User: Which surface of this bacterial DUF192 domain-containing protein does my 73-residue minibinder cover?

Target: MPDHQATAIRRIFSRLTAALCLAAFCCLSGCRDAEKPALKTEEVRFTKEGVLEILSAESDSVLAVLEIEIADTEYETQTGLMYRKEMKDNRGMLFLFDAEEQHAFYMKNTLIPLDIIFIGSNREIATIRRNAQPLDEGSIPSGVPVQYVLEVNAGLSEQWGLEPGDRIRWERTD

Starting binder: NEELRRFFEERYRQLDFDNFGESFREMRRQFFEFLRQQKQQSPADRVFGMPGGYFREFDEFMDELLREYLEQQ

Here is the predicted structure of the unmutated complex.
């Protein structure tokens, strides 16, 4: 049965000889395993860019308060929380889009299980995808047009009792 | 493509492996800038010679790096 590593190398060689061939071009030939990046310690980077509150549609009470990063450029919205290993429960990422439209998210390269909260231009929660699984490349459509998306750790939308119609508000603090 | 290969060569050697998540995100950010520069330099018709091939190759490269990292955990 083929070795897992051997299969990966053949695939890389046919498409991205650059990964292992770049190591061979940049490093001494014949040291294949020594050319791999050394991954020892991981550091979680979070840059607080704002504070966000979620408010109950029924009572106007504050259901959650979060420190947020804000994704509002093409790179930021296409990357989101990719490659992050963890996120504190009082943190999240708010995606800002220029107009209300249908969006689809996926969990490609995403290591943190997430609840994905789709929010209309009126700043009301429209739909919630709960418990999106790490590395799942399946499409997670908003289902309706939305202008904002809030990503938090999986489980929190249920813990906070979020429902469609609940509202968000935020302020940039950076 | 020689420009894409040079992109990987220059940045692979400079990856900060003590900060995996931040390092991979930075390489991805620089790749998006590389794509913008290539689009601005092309004839600007449909960007046909650029987006699918370059992005797919980058994506496959990063997928393999991520998989190797996760297997070592």
């Amino acid at each position: 049965m083929p070795d897992h590593q051997a299969t990966a190398i053949r695939r890389i060689f046919s498409r991205l000889t650059a990964a292992l061939c770049l190591a061979a071009f940049c490093c001494l030939s014949g040291c294949r395993d020594a050319e791999k990046p050394a991954l020892k310690t991981e550091e979680v980077r979070f840059t607080k860019e704002g504070v966000l509150e979620i408010l109950s549609a029924e009572s106007d009470s504050v259901l959650a308060v979060l420190e947020i990063e804000i994704a509002d450029t093409e790179y930021e919205t296409q990357t989101g929380l990719m490659y992050r290993k963890e996120m504190k429960d009082n943190r999240g990422m708010l995606f800002l889009f220029d107009a209300e439209e249908q969006h689809a998210f996926y969990m490609k390269n995403t290591l943190i299980p997430l609840d994905i909260i789709f929010i209309g231009s009126n700043r009301e929660i429209a739909t919630i995808r709960r418990n999106a699984q790490p590395l799942d490349e399946g499409s997670i459509p908003s289902g309706v047009p939305v202008q904002y998306v809030l990503e938090v750790n999986a489980g929190l939308s249920e813990q906070w009792g979020l429902e469609p119609g609940d509202r968000i508000r935020w302020e940039r603090t950076d | 493509n020689e420009e894409l290969r040079r992109f990987f060569e220059e940045r692979y050697r400079q990856l900060d492996f003590d900060n995996f998540g931040e390092s991979f995100r930075e390489m991805r950010r620089q790749f998006f800038e590389f794509l913008r520069q290539q689009k601005q330099q092309s004839p600007a018709d449909r960007v046909f010679g650029m987006p699918g091939g370059y992005f797919r190759e980058f994506d496959e490269f990063m997928d393999e790096l991520l998989r190797e990292y996760l297997e070592q955990q």

Expert: Mainly the helix and loop from target Y75 to R84, where binder helix 2 lies. Helix 3 reaches target K108 and N109, and helix 1 meets target L16. All structures and binding effects here are computed rather than measured, and may be mistaken.

User: What would you expect F48->P to do to binding?

Expert: Probably strengthen it, so this mutant becomes the current lead. Neither residue at this binder loop position keeps contact with the target. The binder shifts, its F8 moving from target L16 to F13 and its F32 gaining target E74. Proline may help indirectly by stiffening the loop.

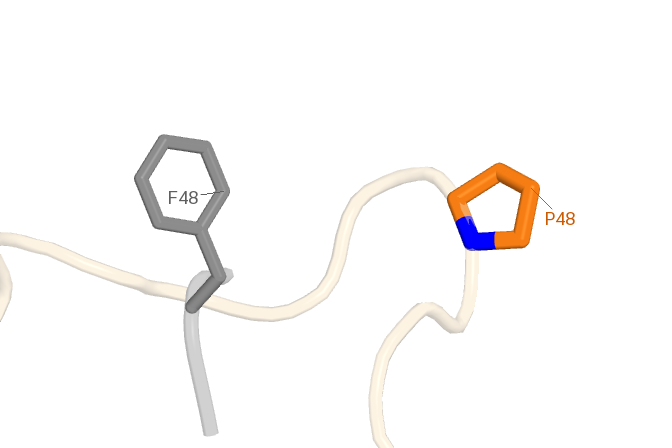
F48->P, with the old side chain gray and the new orange; target residues, blue elsewhere, are too distant to appear. Each close-up shows one of several predicted models, with close polar atoms joined by dashes; the text counts only contacts that most of the models share.

User: Would M62->I hurt the binder's grip?

Expert: Yes, predicted binding is far weaker. The helix 3 methionine only grazes target Y83, yet the mutant has no reliable placement. Isoleucine branches near the backbone and may fit this helix poorly.

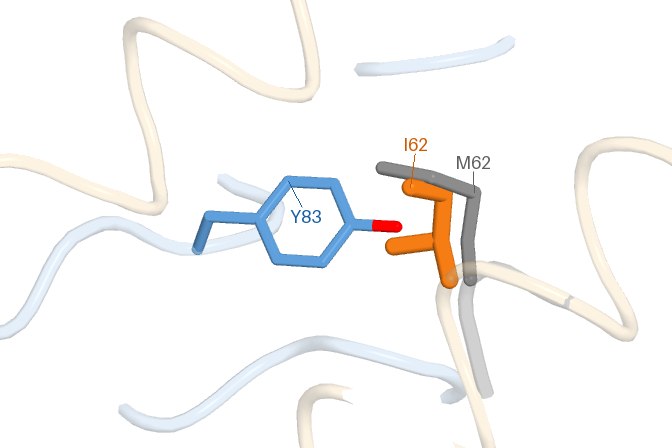
M62->I overlaid on the earlier pose, beside target Y83.

User: With Y12->H, would the binder hold on more firmly?

Expert: No, much less firmly, by prediction. The helix 1 tyrosine has no lasting target contact, while histidine touches target F13 and L16 and hydrogen-bonds to T17. However, the binder moves and its L66 leaves target Y83 and N109, a loss that may outweigh the gains.

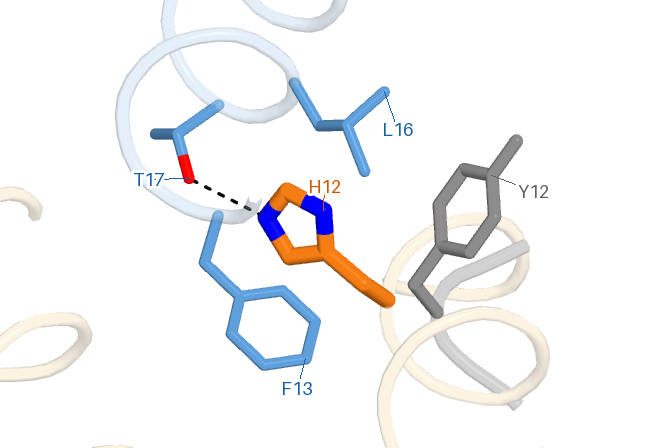
Y12->H with target F13, L16 and T17.

User: What should D59->E do to binding, if anything?

Expert: Probably nothing, so the current lead keeps D59. Either acid forms a salt bridge from helix 3 to target K108, suggesting that the extra length adds little.

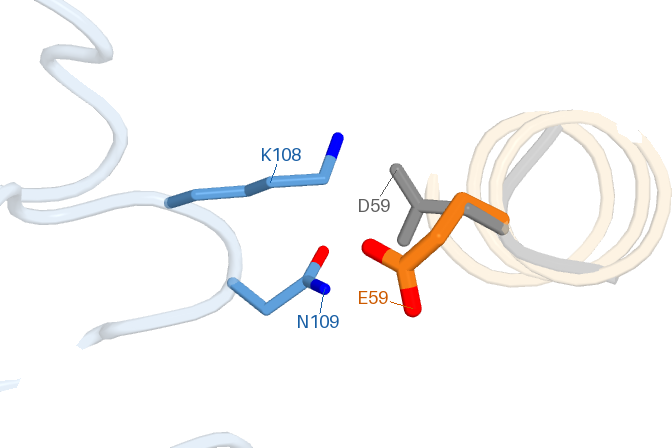
D59->E with target K108 and N109.

User: Would S23->N weaken the hold?

Expert: Yes, a large loss is predicted. This helix 2 serine has no persistent target partner, and the mutant yields no dependable complex, so contacts do not explain the result.

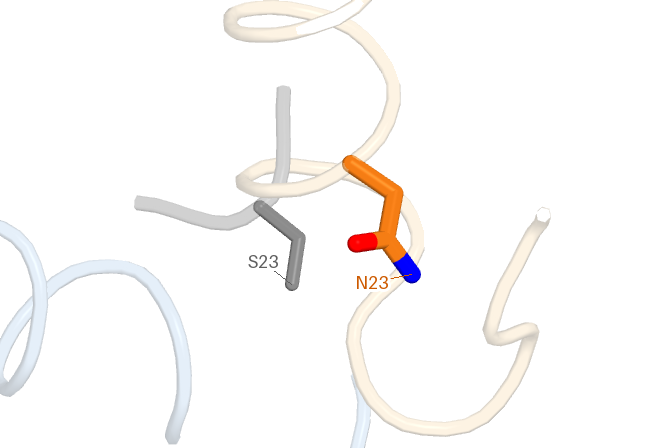
S23->N, with no target residue near enough to show.

User: Would a binder carrying F8->M attach more tightly?

Expert: Yes, it is predicted to, and M8 joins P48 in the current lead. In helix 1, phenylalanine rests against target F13, whereas methionine finds no regular partner. The binder resettles, its F61 leaving target F13 and its M62 meeting target Y83. The benefit may come from that repositioning.

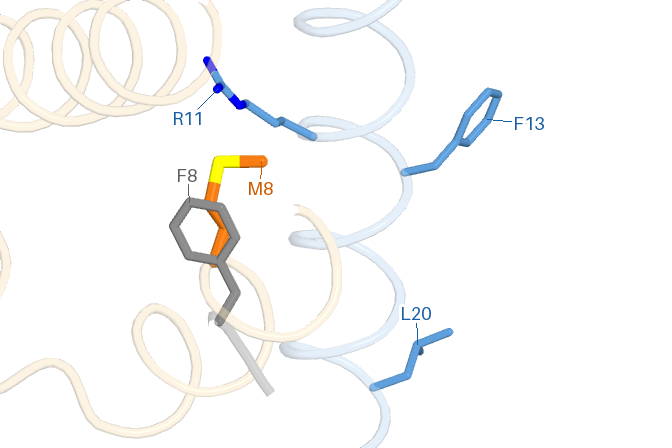
F8->M with target R11, F13 and L20.

User: What effect do you expect from S42->I?

Expert: Probably weaker binding. The binder's loop serine hydrogen-bonds to target E74, while isoleucine can only lean against it. Replacing a hydroxyl with hydrocarbon beside a charge is plausibly costly, even though binder R46 gains a hydrogen bond to the target T77 backbone.

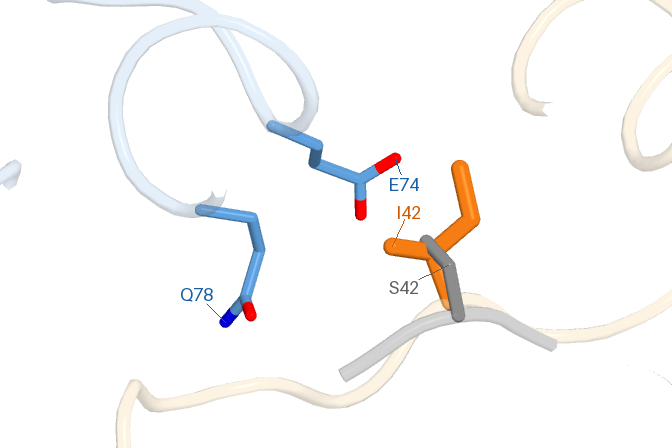
S42->I with target E74 and Q78.

User: Would E68->M loosen the grip?

Expert: No, predicted binding holds steady, and the current lead is unchanged. Neither side chain at this helix 3 position engages the target consistently. A shift returns binder F61 to target F13 without evident benefit.

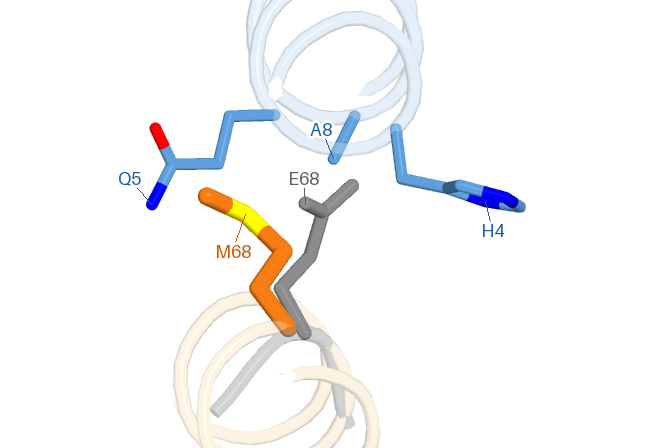
E68->M with target H4, Q5 and A8.

User: Would M62->R give a firmer hold?

Expert: No, the computed hold is far weaker. Binder M62 now lies against target Y83, and the arginine mutant cannot be placed with confidence. Since isoleucine also fares badly, the site may need a side chain both flexible and nonpolar.

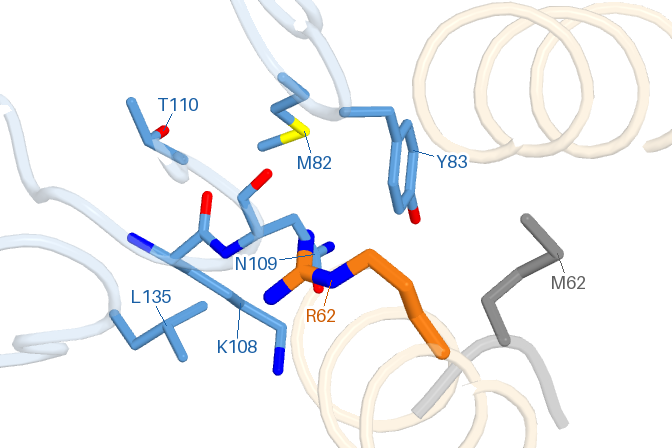
M62->R overlaid on the earlier pose, near target M82, Y83, K108 and N109.

User: How would you expect A44->G to affect binding?

Expert: Probably weaken it greatly. This binder loop alanine makes a backbone hydrogen bond to target Q78, which glycine merely brushes in a shifted pose. Glycine has the same backbone groups, so its greater freedom may be what undoes the bond.

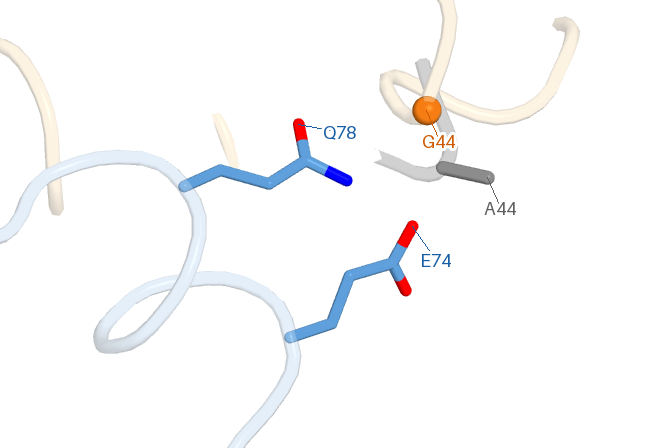
A44->G with target E74 and Q78.

User: Would F24->P harm binding?

Expert: Yes, severely, according to the prediction. Phenylalanine sits against target Y83, and with proline no convincing binding arrangement emerges. Proline lacks the backbone hydrogen a helix uses and may distort helix 2.

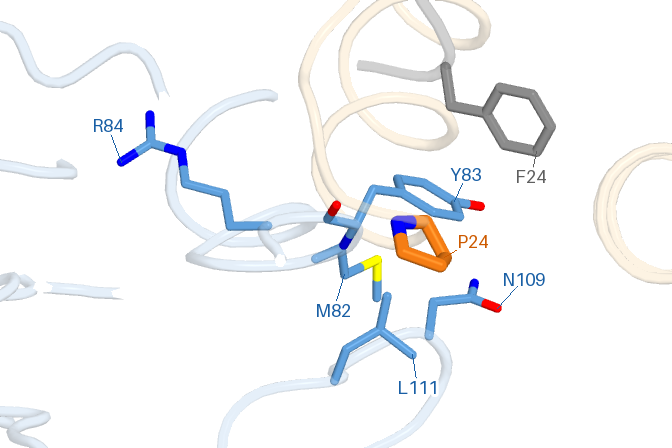
F24->P overlaid on the earlier pose, near target M82, Y83 and R84.

User: With F24->A instead, would the binder hold more firmly?

Expert: Yes, more firmly in the model, and the current lead takes on A24. Alanine still touches target Y83 as the pose adjusts. The ring thus appears dispensable, and the contrast with proline suggests that a small, helix-friendly residue suits this spot.

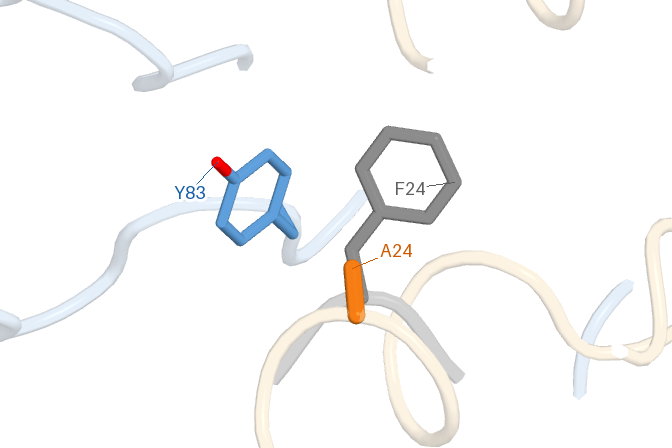
F24->A beside target Y83.

User: What is R29->W likely to do?

Expert: Weaken predicted binding sharply. Both residues contact target Y75 from helix 2, and the mutant adds a backbone hydrogen bond to it. But the binder moves, bringing its D63 near the like-charged target E137. Repulsion or tryptophan's bulk may contribute, though the contacts leave the cause unsettled.

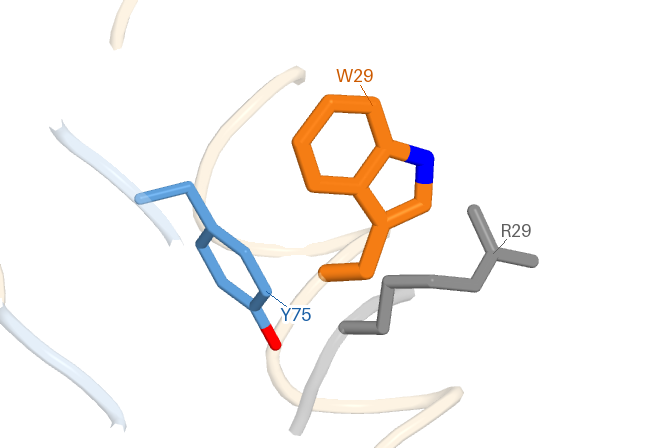
R29->W beside target Y75.

User: Would L70->E hurt the grip?

Expert: Yes, it is expected to be far weaker. The helix 3 leucine only skims target L135, and the mutant has no trustworthy pose. A charge may be unwelcome by that nonpolar residue, or repelled by target E137.

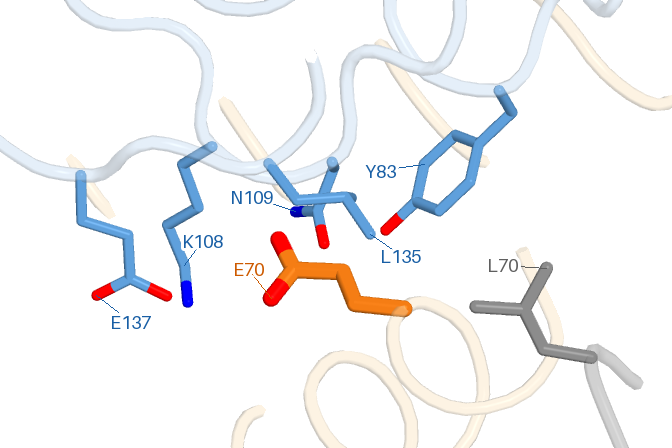
L70->E overlaid on the earlier pose, near target Y83, L135 and E137.

User: Would G21->Y make the binder cling more tightly?

Expert: No, far less tightly, as modelled. The helix 2 glycine makes a backbone hydrogen bond to target E42, while tyrosine instead presses against target Y83, K85 and L111. Its bulk seems to displace the helix, since binder F20, R25 and R28 lose their packing against target Y83, R84 and Y75, respectively.

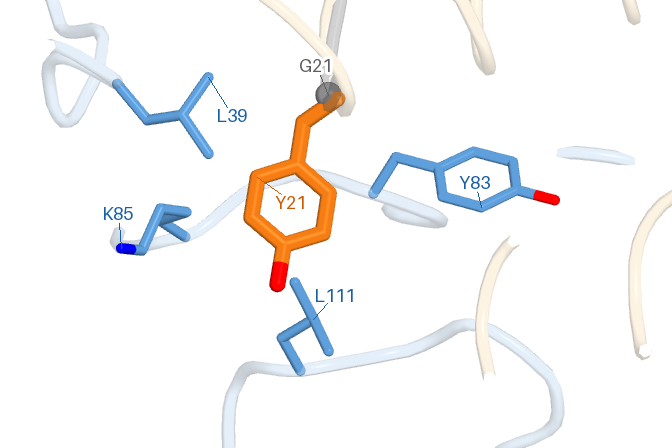
G21->Y with target L39, Y83, K85 and L111.

User: Which design comes out best overall?

Expert: The one carrying F8->M/F24->A/F48->P, predicted to bind far better than the start, with a confidently modelled interface.

Its sequence: NEELRRFMEERYRQLDFDNFGESAREMRRQFFEFLRQQKQQSPADRVPGMPGGYFREFDEFMDELLREYLEQQ

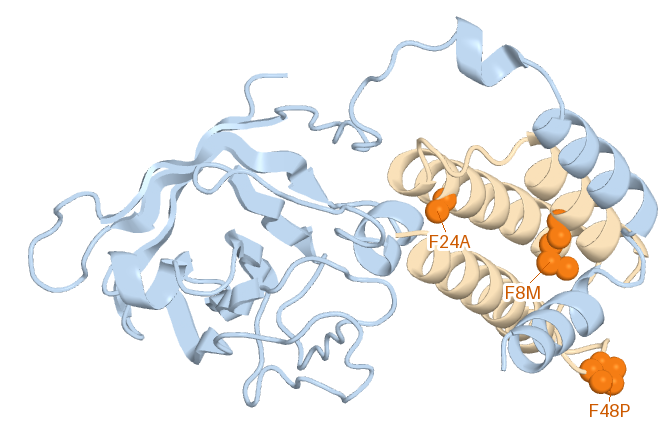
The whole final complex, with the target pale blue, the binder pale orange and the substituted side chains as orange spheres.

User: What does this target want from a binder?

Expert: The predictions favor a helix seated along target Y75 to R84. Binder R25 hydrogen-bonds to the backbone of target G80 and M82, and binder R28 to target T79 and the Q78 backbone, while binder R29 and F32 cover target Y75. Nonpolar binder residues F20, A24, M62 and L66 surround target Y83, and acidic binder D63 pairs with target K108. Of these binder positions, only 24, 29 and 62 are tested by substitution; the other roles rest on modelled contacts.

Within the binder, the predictions favor alanine at 24, methionine at 8 and 62, and proline at 48. They also favor keeping Y12 and S23, along with the hydrogen-bonding G21, S42 and A44. They argue against large aromatics at 21 and 29, proline at 24, glycine at 44, isoleucine at 42 or 62, arginine at 62 and glutamate at 70. New contacts at one position offer little if they unseat the rest of the interface.